# Reading an antibody interface on the ribonuclease P protein

The surface this antibody covers combines a short helix, the loop that follows it and parts of the neighbouring strands, with hydrophobic side chains lying among charged ones. It belongs to the ribonuclease P protein component from Pseudomonadota. The structures and binding effects described here all come from computation, with nothing measured in the laboratory.

Target sequence: MKVSSLKGNAKFDSIFISNDYQIQAGPFKILLKKNRTNDLSLGLIIPKKKIALASNRNFVKRRVREIIRNEKFLGHDIIFLVKQKIKDFDKTKVKNHINNLKRKLESISNATQSNQ

Starting antibody Fv: VH: EVQLQESGPSLVKPSQTLSLTCSVTGDSLSMDVWSWIRKFPGNKLEYMGYIFINGGSLYHPSLKSRISITRDTSKNQYYLQLNSVTTEDTATYYCASSNGEVWGAGTTVTVSS VL: DIVLTQSPATLSVTPGDSVSLSCRASQSITKYLHWYQQKSHESPRLLIKYISELASGIPSRFSGSGSGTDFTLSINSVETEDFGMYFCQQLEDLQLTFGGGTKLEIK

Structure prediction before any mutation:
């Protein structure tokens, strides 16, 4: 299943202005908005100021792509962002936060399928 | 907790530039979309424009030729400049999050000679 | 631009009355329509999000409904603190717009 990159400043901004769901776990936040296609698109906001090492940023990107790779999210534009700086990057803590986001996403996907 | 506070002059002469500052605490400017809104005498609201996550702006078409919305992320402030004001620009000016959840207290600006 | 037309412009009522305020859009709105209250000398306050979702801390006497181009804010048993201005706002289009407002005033 394909996860496209969310493209265009206007699409990012529209999701921040109005969205269907917001979820948070630790320093991480996800915004979801229905689009008018059957595509699944992901935008990542992971600033160097929040996660300094590129290898750590890539670790987060990979894990986020894994949790949103789900047929239930087809037709959605998704933004993942790091809200808070992570000074002492601990892969176990980061994975736990991302797993918490996964559980919250699964709760949303059940609701969105019943509310077509 | 997110808080917004407008500051700037309460009186501006016609043809001058109105400049206002919005100070944001409790959130980073670069993590949301922030707007300027004004209320005219007669209780009409106008959405003037907003500043995007990336620092670009979108403006109401009627203001596009004379409005500028900018920011300084190091001060966590964003700004309104409105050029060539007339008495019709007399209003209460608000900064707000663009989703409408958080508003400043507002600042009343009178344009008068 | 999506134009929002609110009616009536002014509504005079006695506390305890139940009222409905109309917001009509020039184009269809899927769900991104909000309602605000603004009392004298205060900033606008978000009442209703996404047509019908009650904002945090808002009393249950407020409710929102509608679809397509026709939207309604209802107040069941108006209280004295409810008098003031009411605005709808659309967020369907990036050019965000407000309705013209309805003034709710004491008879």
């Amino acid at each position: 299943m394909k996860v496209s990159s969310l493209k265009g400043n206007a699409k990012f901004d529209s999701i921040f202005i109005s969205n269907d769901y917001q979820i948070q776990a630790g320093p991480f936040k996800i915004l979801l908005k229905k689009n008018r296609t059957n595509d699944l698109s992901l935008g990542l906001i992971i600033p160097k100021k929040k996660i300094a090492l590129a290898s750590n940023r890539n670790f987060v990107k990979r894990r986020v792509r894994e949790i949103i790779r789900n047929e239930k999210f087809l037709g959605h534009d998704i933004i993942f962002l790091v809200k808070q700086k992570i000074k002492d990057f601990d892969k176990t803590k980061v994975k736990n936060h991302i797993n918490n986001l996964k559980r919250k996403l699964e709760s949303i996907s059940n609701a969105t399928q019943s509310n077509q | 907790e997110v808080q917004l506070q407008e500051s700037g002059p309460s009186l501006v002469k016609p043809s001058q530039t109105l400049s206002l500052t919005c100070s944001v605490t409790g959130d980073s400017l670069s993590m949301d979309v922030w707007s300027w809104i004004r209320k005219f005498p007669g209780n009409k609201l106008e959405y003037m424009g907003y500043i995007f996550i990336n620092g670009g702006s979108l403006y109401h078409p009627s203001l596009k030729s004379r409005i500028s919305i900018t920011r300084d992320t190091s001060k966590n402030q964003y700004y309104l400049q409105l050029n060539s004001v007339t008495t019709e620009d007399t209003a209460t000016y608000y900064c707000a999050s663009s989703n409408g959840e958080v508003w400043g207290a507002g600042t009343t600006v009178t344009v008068s000679s | 631009d999506i134009v929002l037309t609110q009616s009536p412009a002014t509504l005079s009522v006695t506390p305890g009355d139940s009222v409905s305020l109309s917001c009509r859009a020039s184009q269809s709105i899927t769900k991104y329509l909000h309602w605000y209250q603004q009392k004298s000398h205060e900033s606008p306050r978000l009442l209703i999000k996404y047509i019908s979702e009650l904002a945090s801390g808002i009393p249950s006497r407020f409710s929102g409904s509608g679809s397509g181009t026709d939207f309604t804010l209802s107040i069941n048993s108006v209280e004295t603190e409810d008098f003031g201005m009411y605005f709808c706002q659309q967020l369907e289009d990036l050019q965000l717009t407000f309705g013209g407002g309805t003034k709710l005033e004491i008879k």

Antibody residues are marked HC (heavy chain) or LC (light chain) and numbered sequentially along each chain. At the start, HC V33 rests on target D13, F16 and I17 in the helix, while LC L91 and L96 also meet I17. LC K31 and Y32 reach target D20 on a nearby strand.

Each candidate is compared with the parent sequence, the best design so far, and its substitutions carry forward only if it improves on that parent.

## 1. What does LC T30N/Y50E do to the complex?

Prediction: The pair is expected to destabilize it. In the parent sequence, LC Y50 in CDR-L2 lies against target S18 and N19 and hydrogen-bonds to the N19 backbone, while LC T30 only grazes R36. Glutamate removes the ring and brings negative charge near target D20, a plausible cost, but the candidate has no reliable pose in which to check this.

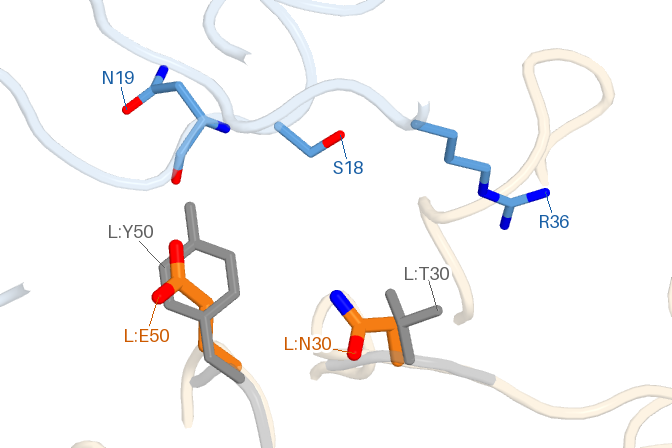
LC Y50E and T30N near target S18, N19 and R36, with old side chains gray, new ones orange and target residues blue. In every panel, a dashed line is a polar contact in that particular model; a bond that most other predictions lack is treated as absent in the text.

## 2. How does LC K31E/Y32R fare?

Prediction: It is predicted to destabilize the complex greatly. Both original CDR-L1 residues engage target D20, LC K31 through a salt bridge and LC Y32 through a hydrogen bond. Glutamate could repel D20, and arginine could repel target K33, which the tyrosine ring touches. The new arrangement is too uncertain to confirm either.

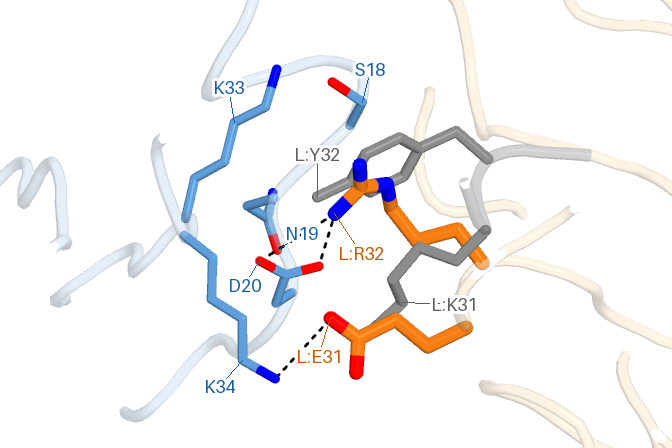
LC Y32R and K31E beside target S18, D20 and K33.

## 3. What follows from HC M31S/I53L with LC K31N?

Prediction: Strong destabilization is expected. HC M31 in CDR-H1 covers target P47 and L81, and HC I53 in CDR-H2 leans on F16. Serine offers less nonpolar surface, and asparagine cannot reproduce the LC K31 salt bridge. No dependable pose emerges, so the shares of blame are unknown.

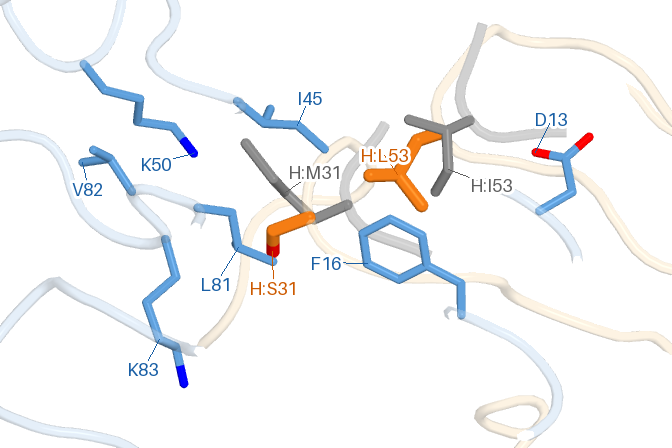
HC M31S and I53L near target F16, L81 and K83.

## 4. What happens with HC F52Y and LC Y32W/L96M?

Prediction: The complex is computed to be far less stable. The original residues contact target D13 (HC F52), S18, D20 and K33 (LC Y32), and I17 (LC L96). Although the substitutions look conservative, tryptophan is bulkier and lacks tyrosine's hydroxyl for D20. That explanation is tentative, since the binder cannot be placed reliably.

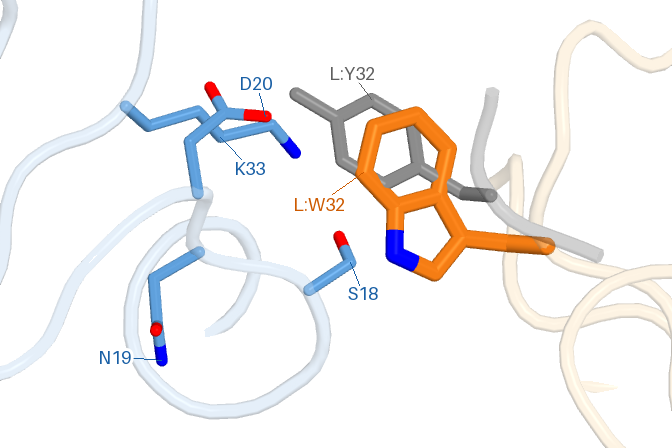
LC Y32W beside target S18, N19, D20 and K33.

## 5. Where does HC M31S/I53S with LC T30S lead?

Prediction: This candidate is predicted to destabilize the complex severely. Small polar serines replace the HC side chains covering target P47, L81 and F16, while LC T30 has little contact to lose. Reduced hydrophobic burial is a reasonable guess, though the pose is unresolved.

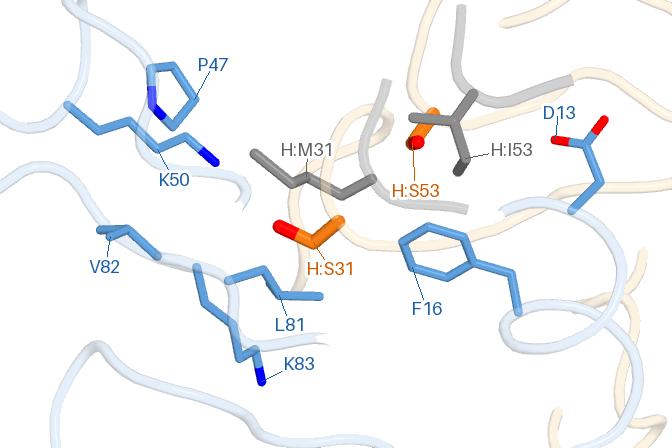
HC M31S and I53S near target F16, P47 and L81.

## 6. What is the effect of HC M31N/G56R?

Prediction: The pair is predicted to stabilize the complex, and it becomes the parent sequence. HC N31 trades methionine's contacts with target P47 and L81 for hydrogen bonds to K50 and the K83 backbone, which suit an amide that can both donate and accept. In CDR-H2, where glycine made no lasting contact, HC R56 lies against target N9 and forms a salt bridge with D13.

HC F52 also gains target I17, while HC V33 loses D13 and I17, and HC I53 loses its backbone bond to D13. Either substitution, or both, could account for the gain.

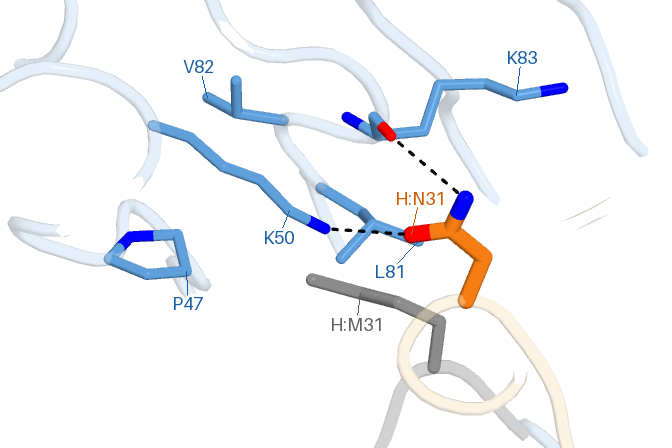
HC M31N among target P47, K50, L81 and K83.

## 7. How does the complex respond to HC I53T with LC T30S/I51A?

Prediction: It is expected to lose stability. HC I53 touches target F16 and I45, whereas the smaller, more polar threonine keeps only F16. Neither LC position contacts the target steadily, before or after. Thinner hydrophobic cover is the visible explanation, though indirect LC effects remain possible.

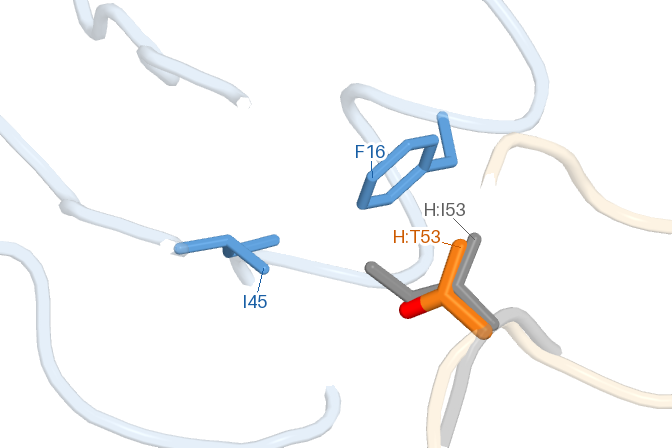
HC I53T beside target F16 and I45.

## 8. What comes of HC N31Y/N54S with LC L91H?

Prediction: Together they are computed to destabilize the complex. HC Y31 rests on target P47 and K50 but lacks asparagine's hydrogen bonds. HC S54 moves against target N9, and LC H91 in CDR-L3 swaps nonpolar contact with I17 for a bond to its backbone. The LC K31 salt bridge to target D20 also disappears. These losses apparently outweigh the additions.

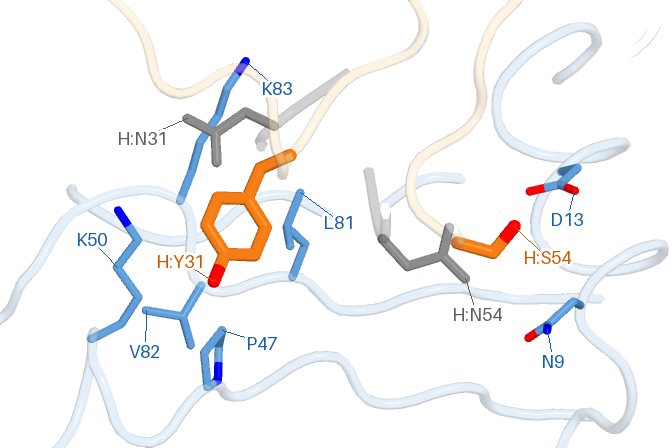
HC N31Y and N54S near target N9, P47, K50 and K83.

## 9. What does HC I53L with LC E53Q change?

Prediction: Stability is expected to stay about the same, so the parent sequence stands. HC L53 keeps target F16 and exchanges I45 for L81, an apparently even trade between hydrophobic neighbours. LC position 53 has no steady target contact with either side chain.

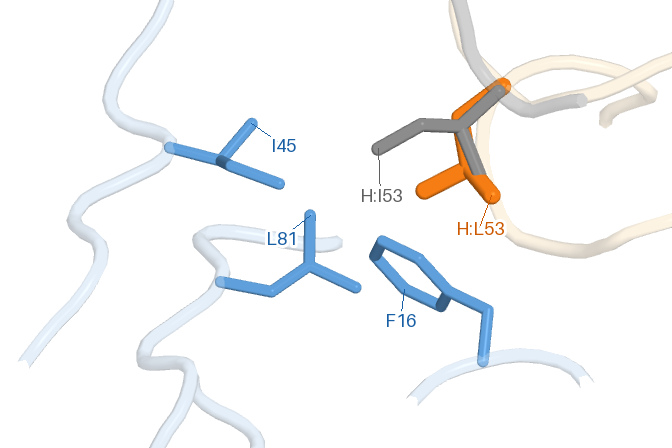
HC I53L beside target F16, I45 and L81.

## 10. How does HC D27W/R56E turn out?

Prediction: It is predicted to destabilize the complex sharply. HC E56 hydrogen-bonds to target N9, but the charge reversal ends the salt bridge with D13. HC W27 adds contact with target K83 where aspartate had none, while HC F52 loses I17. The result suggests that positive charge facing D13 matters, although the tryptophan could contribute to the loss.

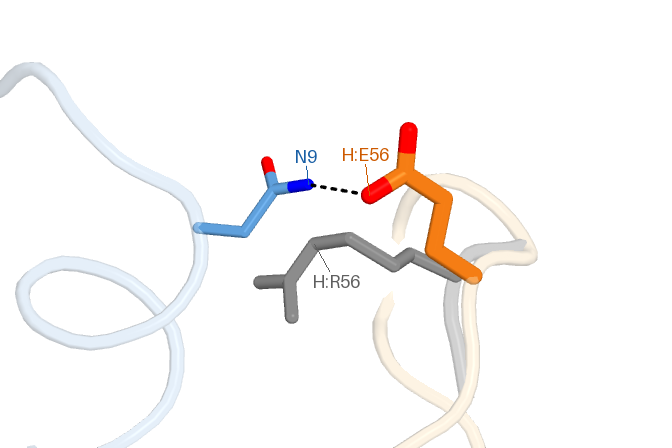
HC R56E near target N9, with the old binder laid onto the new pose.

## 11. What happens when HC I53L joins LC Y50K?

Prediction: This combination is expected to stabilize the complex and is the new parent sequence. HC L53 again exchanges target I45 for L81. LC K50 hydrogen-bonds to the backbone of both target N19 and D20, where tyrosine reached only N19; a flexible, positive side chain suits backbone carbonyls. Because HC I53L looks neutral in candidate 9, the lysine is the likelier source of the gain, though it is not tested alone.

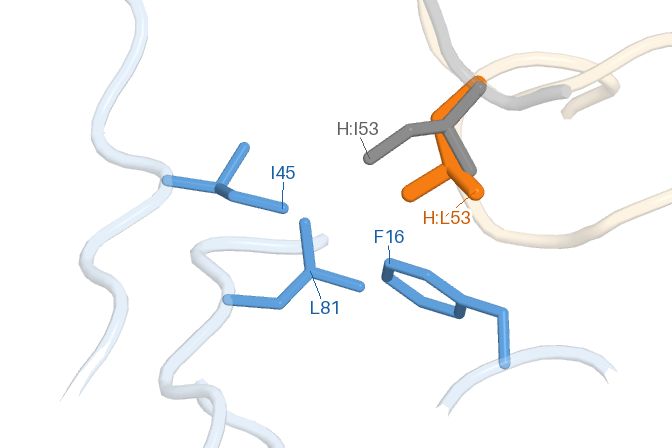
HC I53L with target F16, I45 and L81.

## 12. What results from HC N31L with LC L94N?

Prediction: A large destabilization is computed. HC L31 still touches target K83, but its side chain cannot hydrogen-bond, and the links to K50 and the K83 backbone vanish. LC N94 keeps target D13 and I17 and adds a bond to the S14 backbone. That seems poor compensation, and a polar residue may also suit I17 less well.

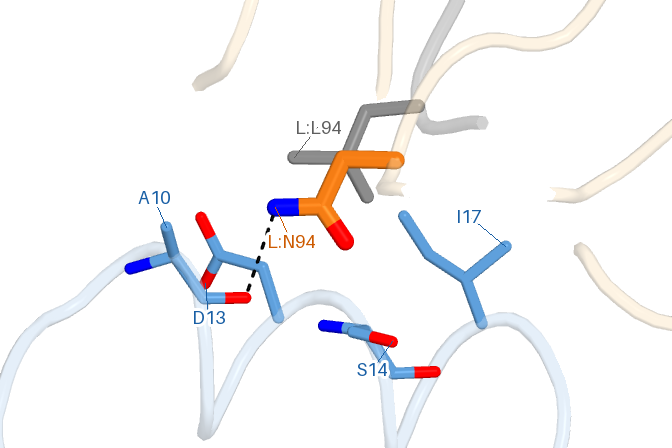
LC L94N near target A10, D13, S14 and I17.

## 13. What do HC L53S and LC K31S do together?

Prediction: They are predicted to destabilize the complex. HC S53 retains target F16 but loses L81, and LC S31 gives up the salt bridge to D20. LC K50 takes over that bridge while losing its bonds to the target backbone. Replacing the charge pair this way does not appear to cover the losses.

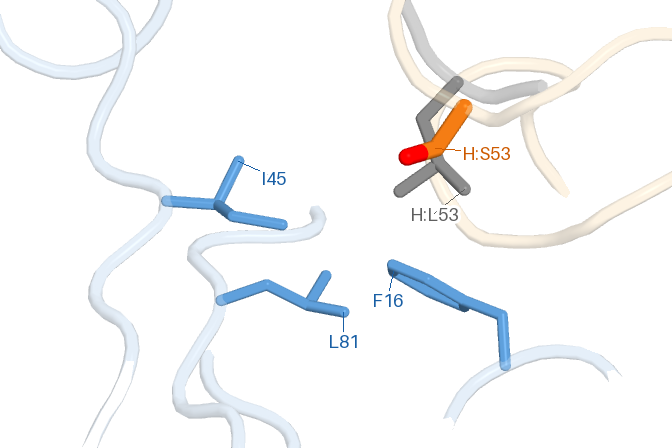
HC L53S beside target F16, I45 and L81.

## 14. How does LC K31Y/Y32N affect stability?

Prediction: The modelled complex is greatly destabilized. LC Y31 lies against target K34 instead of pairing with D20. The short LC N32 only brushes target S18 and K33, where tyrosine covered S18, N19 and K33 and bonded to D20. A ring at position 31 seemingly cannot stand in for one at 32.

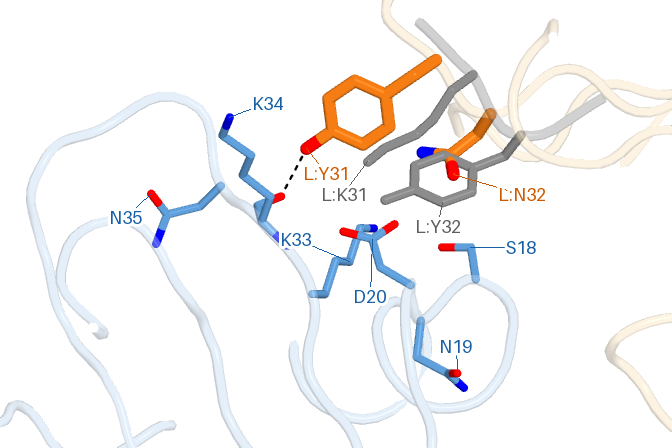
LC Y32N and K31Y near target S18, D20, K33 and K34.

## 15. Where does HC N31V with LC E92S leave the complex?

Prediction: It is expected to be less stable. Like leucine, HC V31 touches target K83 without asparagine's hydrogen bonds. LC S92 loses glutamate's salt bridge to target R36, and LC K50 releases the N19 backbone. With polar links lost on both chains, neither substitution can be singled out.

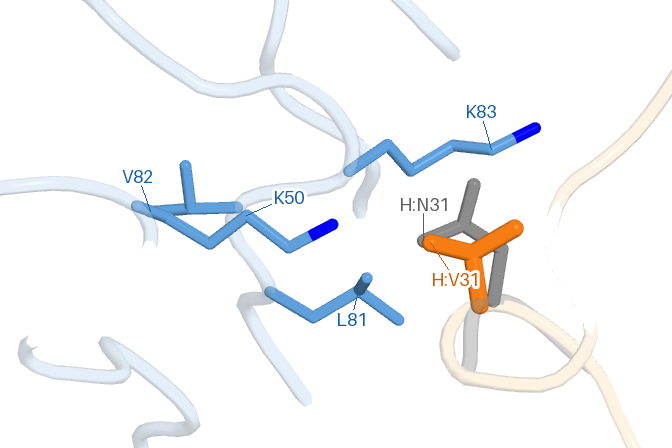
HC N31V among target K50, L81, V82 and K83.

## 16. What is the outcome of HC S30T/S98A with LC Q95P?

Prediction: These substitutions are predicted to stabilize the complex, and they enter the parent sequence. HC T30 hydrogen-bonds to target K50, which serine only skims; its methyl group may help orient the hydroxyl. HC A98 in CDR-H3 remains marginal to the interface, and LC P95 makes no steady contact, though proline could stiffen CDR-L3. Some packing is lost elsewhere, including HC L53 on target L81, so the contacts explain the gain only partly.

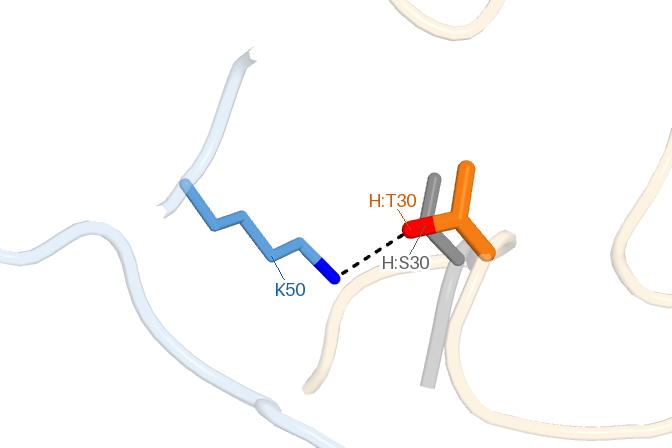
HC S30T beside target K50.

## 17. What does HC N31L with LC K31D bring?

Prediction: Severe destabilization is expected. HC L31 again lacks asparagine's hydrogen bonds, and HC T30 loses target K50 too. LC D31 finds a salt bridge with target R36 but puts negative charge close to D20. LC K50 pairs with D20 and drops its backbone bonds. Charge repulsion and lost hydrogen bonds probably both contribute.

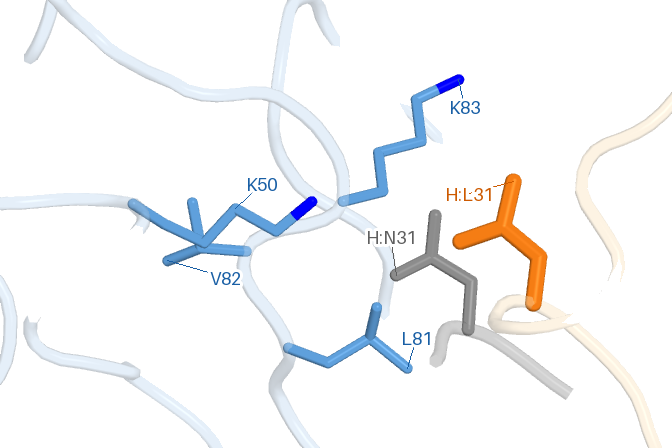
HC N31L among target K50, L81, V82 and K83.

## 18. How does HC F52Y with LC Y32K compare?

Prediction: It is computed to destabilize the complex heavily. HC F52 lies on target D13 and I17, where an added hydroxyl may fit poorly. Lysine at LC 32 could in principle pair with target D20, but it removes the ring covering S18, N19 and K33. The pose is too uncertain to settle the cause.

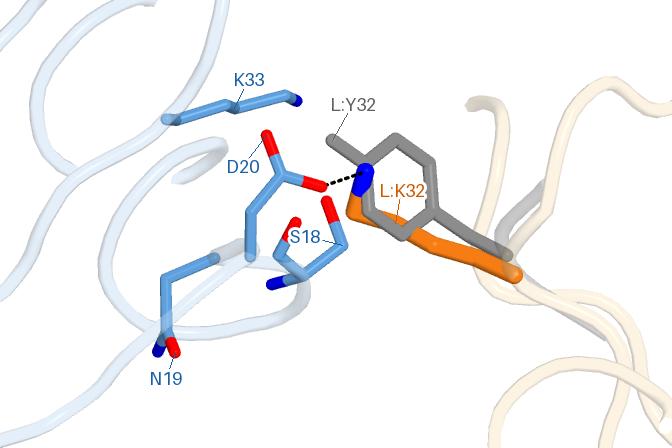
LC Y32K beside target S18, N19, D20 and K33.

## What this target wants from a binder

The best design is candidate 16, carrying HC S30T/M31N/I53L/G56R/S98A and LC Y50K/Q95P relative to the start. It is predicted to form a far more stable complex than the starting antibody, with a confidently modelled interface.

Final sequence: VH: EVQLQESGPSLVKPSQTLSLTCSVTGDSLTNDVWSWIRKFPGNKLEYMGYIFLNGRSLYHPSLKSRISITRDTSKNQYYLQLNSVTTEDTATYYCASANGEVWGAGTTVTVSS VL: DIVLTQSPATLSVTPGDSVSLSCRASQSITKYLHWYQQKSHESPRLLIKKISELASGIPSRFSGSGSGTDFTLSINSVETEDFGMYFCQQLEDLPLTFGGGTKLEIK

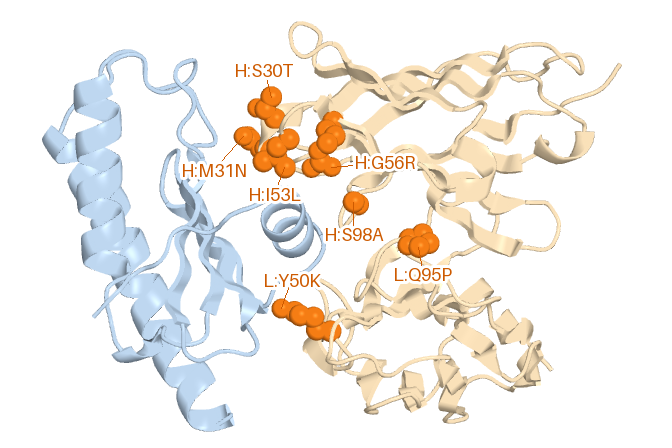
The whole final complex, with the target pale blue, the binder pale orange and side chains that differ from the start as orange spheres.

The predictions favor a hydrophobic centre, with HC V33, F52 and L53 and LC L91, L94 and L96 covering target F16 and I17. At HC 53, leucine and isoleucine appear about equally suitable.

Around that centre they favor matched polar partners: HC R56 for target D13, LC K31 for D20, and LC K50 for the N19 and D20 backbone. HC T30 and N31 supply compact hydrogen-bonding groups for target K50, with N31 also reaching the K83 backbone. LC Y32 provides both a ring and a hydroxyl, and every candidate replacing it fares far worse.

The predictions argue against acidic residues facing target D13 or D20, nonpolar or aromatic replacements for HC N31, and small polar residues at HC 53. Since every candidate combines substitutions, these preferences are inferences, firmest where the same pattern recurs.